The target is 6,7-dimethyl-8-ribityllumazine synthase 2 from Brucella abortus: MNQSCPNKTSFKIAFIQARWHADIVDEARKSFVAELAAKTGGSVEVEIFDVPGAYEIPLHAKTLARTGRYAAIVGAAFVIDGGIYRHDFVATAVINGMMQVQLETEVPVLSVVLTPHHFHESKEHHDFFHAHFKVKGVEAAHAALQIVSERSRIAALV

Our starting binder is a nanobody: QVQLVESGGGVVQPGRSLRLSCAASGFTISGYFMGWYRQAPGKQRELVASIYDDGRFINYADSVKGRFTISRDNSKNTMYLQMNSLKPEDTAVYYCAKLGEEFGILTLYWGQGTQVTVSS

The site has two parts. One is a helical face of the target, where H125, F128, F129, H132 and V135 meet the nanobody's CDR loops and framework. The other is a strand and loop, L114 to H117, which pairs with CDR3 through backbone hydrogen bonds. Numbering runs sequentially along each chain, with no antibody scheme.

Every structure and every change in binding here is computed, and none is measured. Each round mutates the best design so far, which we call the template.

We begin with E to W at position 101, in CDR3. The glutamate lies against target L114 and forms a salt bridge with K136. This mutation is expected to hurt badly. Tryptophan still reaches L114 but cannot pair with the lysine's charge, which probably explains much of the loss, although contacts elsewhere also change. We keep the glutamate.

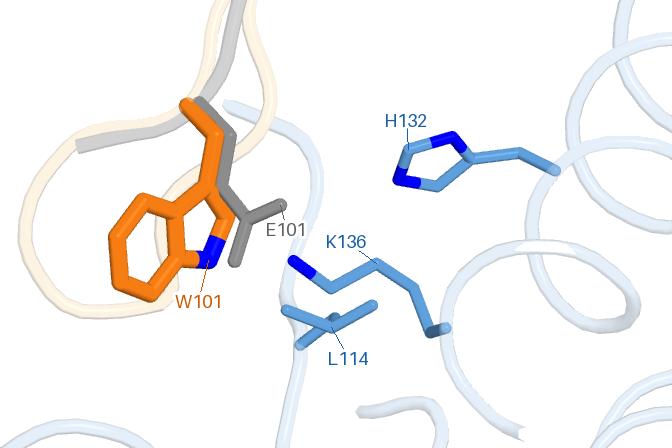
E to W at position 101, with the old side chain gray, the new one orange, and target L114, H132 and K136 blue. Only one of the repeated predictions is pictured each time, with dashes for its possible hydrogen bonds; only those that persist from model to model count as bonds in the text.

Next comes L to P at position 99, where the CDR3 leucine rests on target F128 and H132. Proline is expected to hurt a great deal, and the binder can no longer be placed with confidence. Proline restricts the backbone and has less reach, so it may both distort the loop and leave those rings uncovered.

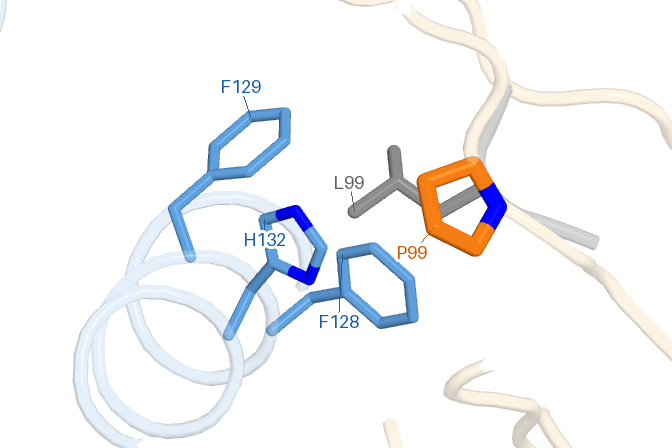
L to P at position 99, near target F128, F129 and H132.

Round three is L to I at position 108, a CDR3 residue touching target H125 and F128. The mutation is expected to help. Isoleucine holds those contacts and adds F129. The two side chains have the same size and similar hydrophobicity, so the benefit presumably comes from shape, with isoleucine branching closer to the backbone. I108 joins the template.

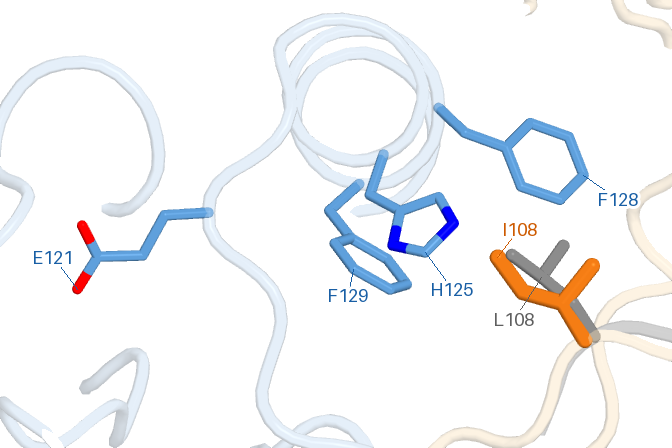
L to I at position 108, among target E121, H125, F128 and F129.

Over in CDR1, we have Y to E at position 32. The tyrosine makes no lasting contact with the target. Predicted binding stays about the same. Glutamate makes none either, which is probably why such different chemistry matters so little. The template is unchanged.

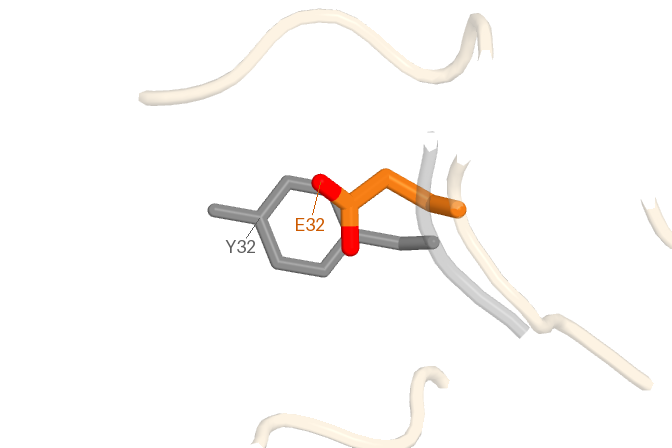
Y to E at position 32, with no target residue close enough to draw.

Now take I to N at position 105, in CDR3, where isoleucine leans on target D88, T115 and H117. This is expected neither to help nor to hurt. Asparagine only grazes D88, T92 and T115, suggesting that close hydrophobic packing here is dispensable in this template. With nothing gained, isoleucine stays.

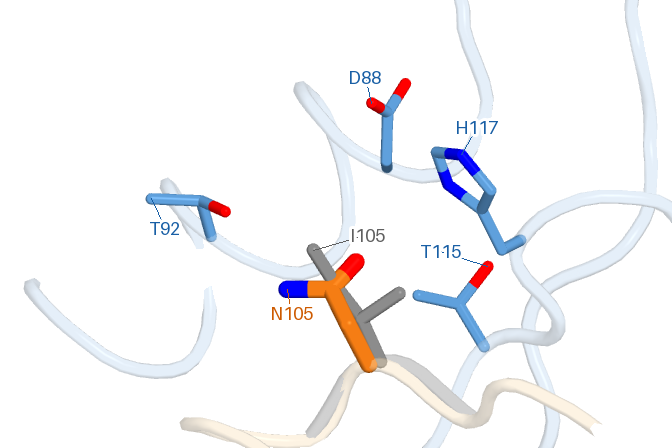
I to N at position 105, beside target D88, T92, T115 and H117.

Next door is G to S at position 104. The glycine's backbone hydrogen bonds to the backbone of target T115. We expect serine to help slightly. It preserves that bond and touches target I95, while binder I105 loses contact with target D88. A small side chain may fill spare room or steady the loop. S104 is carried forward.

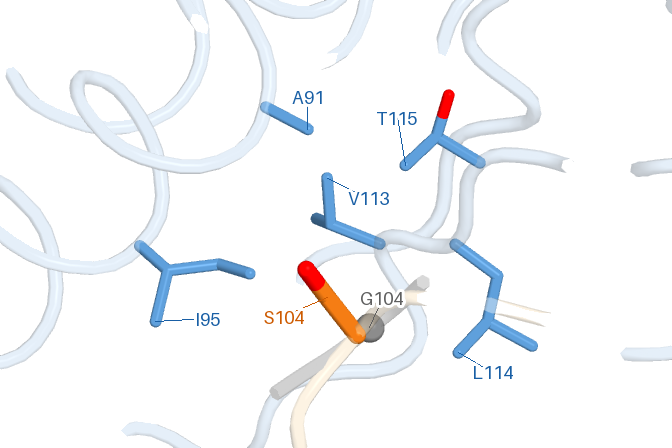
G to S at position 104, with target A91, I95, V113, L114 and T115.

Round seven combines Y to E at position 32 with S to A at position 104. The tyrosine has no steady partner, while the serine touches target I95 and pairs with the T115 backbone. Together they are expected to hurt. E32 stays clear of the target, and alanine keeps the backbone bond but loses I95. Among other shifts, binder N59 loses its hydrogen bond to target K134. Since E32 alone was neutral earlier, suspicion falls on the alanine or on the combination. Neither mutation is kept.

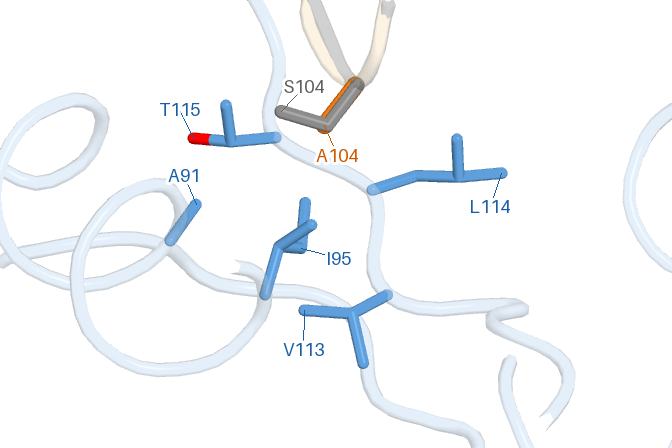
S to A at position 104, with target A91, I95, V113, L114 and T115.

We move to CDR2 for Y to H at position 52. In the starting complex, this tyrosine covers target V135 and hydrogen bonds to E139. Histidine is expected to hurt severely. No reliable arrangement of the complex emerges, so we can only guess that the smaller, more polar ring covers the valine poorly. Tyrosine remains.

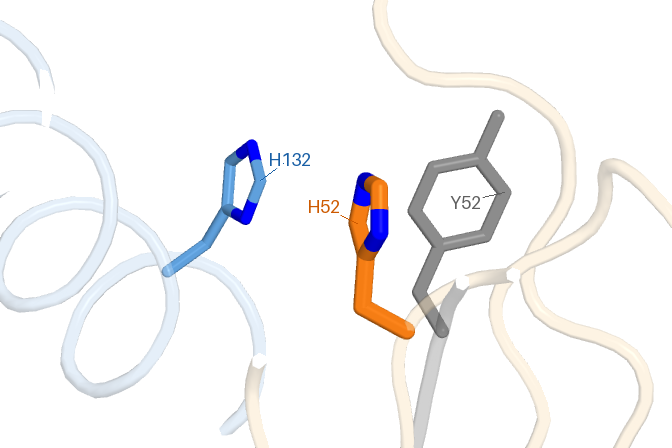
Y to H at position 52, near target H132, with the old binder laid onto the new pose.

Also in CDR2 is N to Y at position 59, where asparagine hydrogen bonds to target K134. The expected effect is negligible. Tyrosine instead lies against target D127 and hydrogen bonds to it, apparently trading one polar partner for another of similar worth. The template keeps N59.

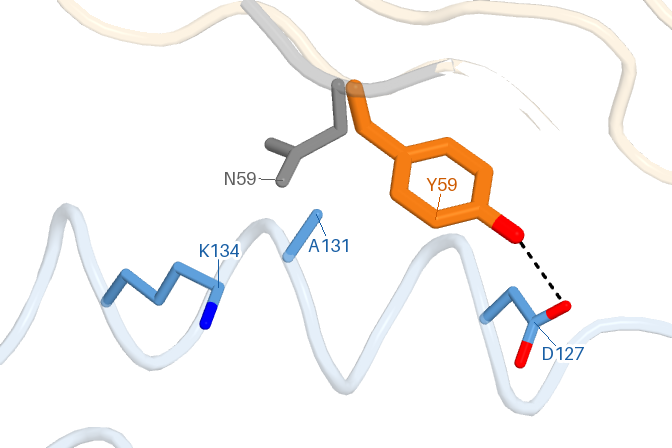
N to Y at position 59, alongside target D127, A131 and K134.

Round ten brings I to W at position 108. The isoleucine sits among target H125, F128 and F129. Tryptophan is expected to hurt greatly, and it leaves the binder's placement uncertain. Aromatic neighbours do not guarantee a home for another ring, and this space is probably too tight for an indole. We stay with isoleucine.

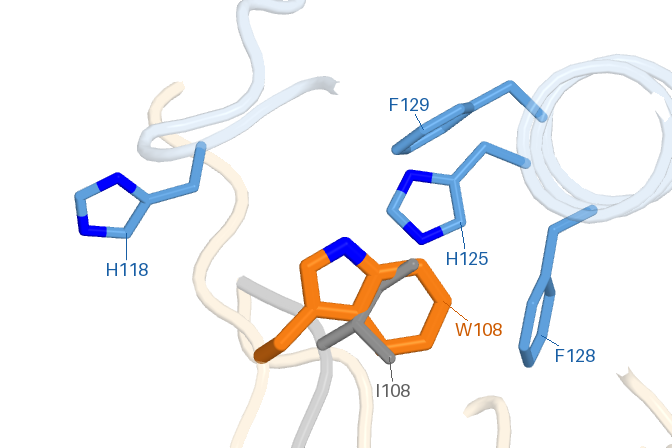
I to W at position 108, among target H118, H125, F128 and F129.

At the same spot, against the same target rings, comes I to L at position 108, restoring the original residue. This is expected to hurt by a wide margin. Yet leucine now touches H125, F128 and F129 too, so the contacts do not explain the loss. The direction agrees with round three and suggests that the exact fit matters more than simply reaching F129. I108 stays.

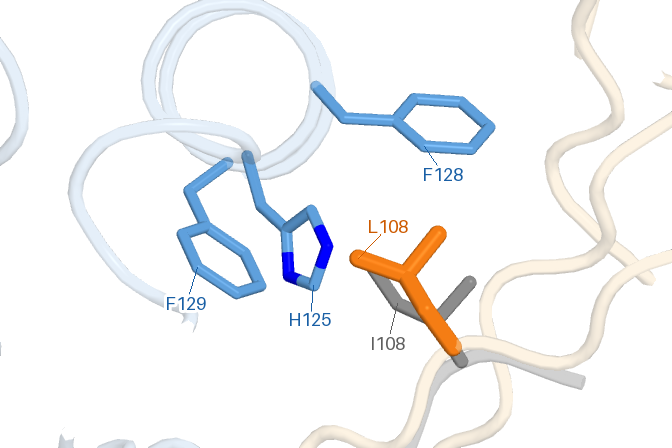
I to L at position 108, against target H125, F128 and F129.

Then we have I to S at position 105, where isoleucine currently touches target T115 and H117. We expect this to hurt sharply, so it is dropped. Serine gives up the packing and hydrogen bonds to H117. Polarity alone cannot be the reason, because asparagine was tolerated. Serine may be too small, or the neighbouring S104, added since then, may have changed what the loop accepts.

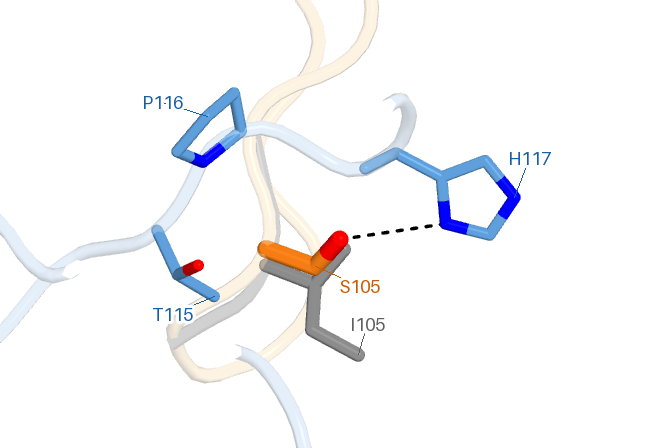
I to S at position 105, beside target T115, P116 and H117.

Round thirteen is E to L at position 101, replacing the glutamate that pairs with target K136. Leucine is expected to hurt heavily. It settles against target F128 and F129, the binder shifts, and binder Y37, L47 and S50 all lose contact with F128. Both hydrophobic replacements remove the salt bridge, which suggests that the charge matters. Glutamate is retained.

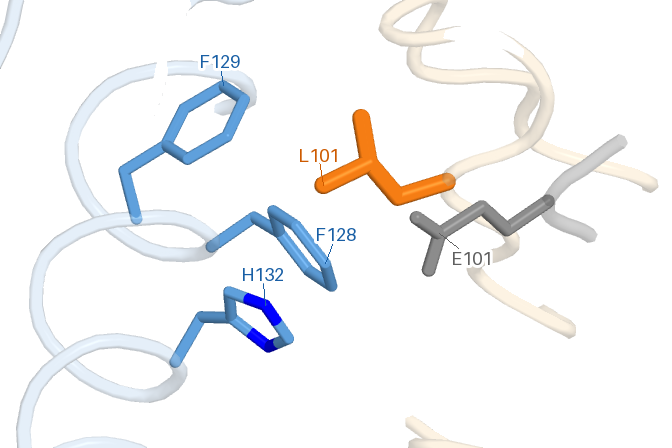
E to L at position 101, near target F128, F129 and H132, with the old binder laid onto the new pose.

Back in CDR1, consider G to F at position 35. The glycine just brushes target F128. This mutation is expected to hurt a lot, and it yields no trustworthy model of the complex. Glycine's missing side chain may be what makes room for the target's ring, so a phenylalanine would compete for that space. G35 remains.

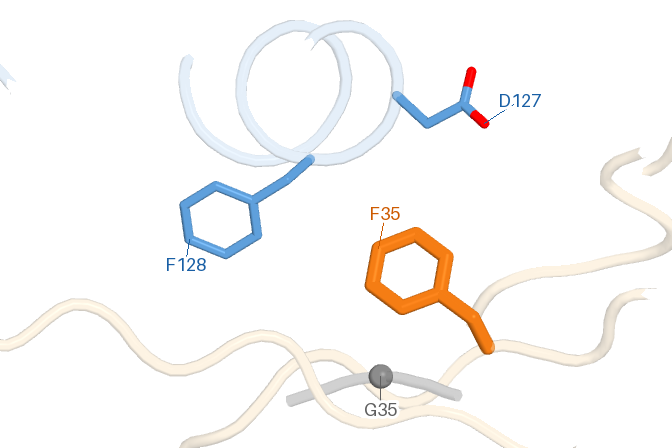
G to F at position 35, facing target D127 and F128.

The next round pairs F to V at position 33 with R to H at position 56. The CDR1 phenylalanine spans target F128, A131, H132 and V135, and the CDR2 arginine forms a salt bridge with target E35. The pair is expected to hurt. Valine scarcely reaches F128, histidine finds no steady partner, and the binder shifts, drawing its Y37, L47 and S50 away from F128. Lost packing, lost charge or both could be responsible. The template stands.

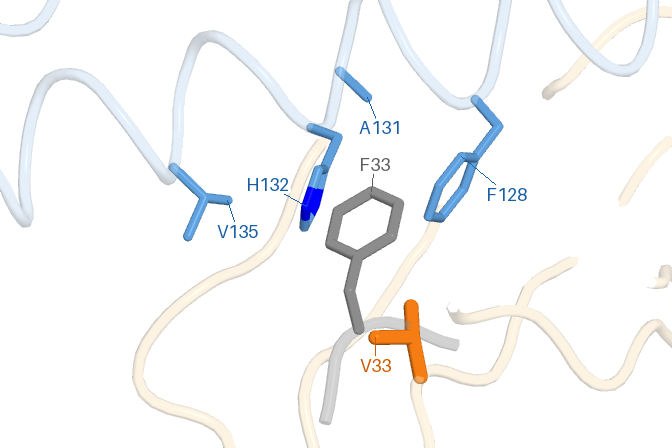
F to V at position 33, with target F128, A131, H132 and V135.

Now comes F to L at position 33 alone, on that same target patch of F128, A131, H132 and V135. Leucine is expected to help a little. It lets go of V135 but holds the rest, while binder F57, A97 and E101 gain packing against target K134, F128 and K136, respectively. Perhaps it is long enough to reach the helix yet slim enough to let its neighbours settle. L33 enters the template.

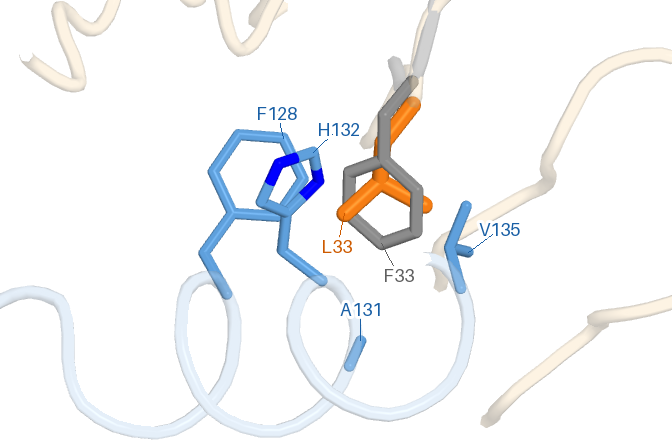
F to L at position 33, with target F128, A131, H132 and V135.

Round seventeen combines G to S at position 100 with S to A at position 104, both in CDR3. The glycine has no steady target contact. The serine by now touches target L114 and hydrogen bonds to the backbones of V113 and T115. These mutations are expected to help, and both are kept. S100 has no steady contact either. A104 loses the V113 bond but retains L114 and T115, and binder F103 gains packing on target I95. S100 might restrain the loop in a useful shape, but we cannot credit either mutation alone, especially as A104 was also part of an unfavorable pair.

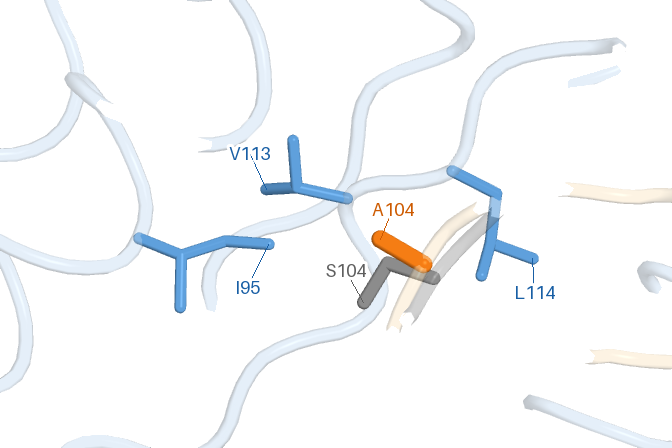
S to A at position 104, beside target I95, V113 and L114.

That brings us to the best design overall: QVQLVESGGGVVQPGRSLRLSCAASGFTISGYLMGWYRQAPGKQRELVASIYDDGRFINYADSVKGRFTISRDNSKNTMYLQMNSLKPEDTAVYYCAKLSEEFAILTIYWGQGTQVTVSS

Relative to the start, it carries F to L at position 33, G to S at position 100, G to A at position 104 and L to I at position 108. Together these modest changes are expected to help greatly, and the interface is modelled with confidence.

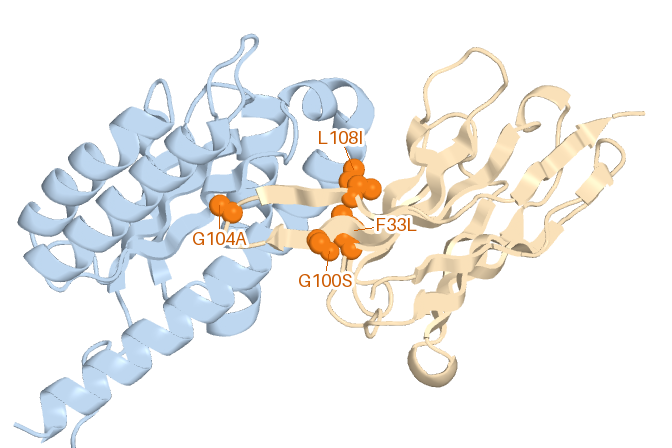
The whole final complex, with the target pale blue, the binder pale orange and the side chains that differ from the start as orange spheres.

So what does this target want? On its helical face, the predictions favor closely fitted hydrophobic side chains around F128: binder L33, L99 and the branched I108, supported by framework Y37, L47 and W110. Further along, they favor the binder's aromatic Y52 and F57 over target V135, and an acidic residue at binder position 101 opposite target K136. Binder R56 keeps its salt bridge to target E35, though it was never tested alone.

Along the target's strand, the favored design pairs the backbone of binder A104 and L106 with target T115, and L106 also with H117. A small residue suits binder position 104, with the choice apparently depending on the rest of the design. Binder positions 32 and 59 show some latitude, and 105 tolerates asparagine in one template but not serine in another.

The predictions argue against large rings at binder positions 35 and 108, proline at 99, histidine at 52 and hydrophobic replacements at 101. Above all, they favor small adjustments of shape that preserve the salt bridges and the backbone pairing.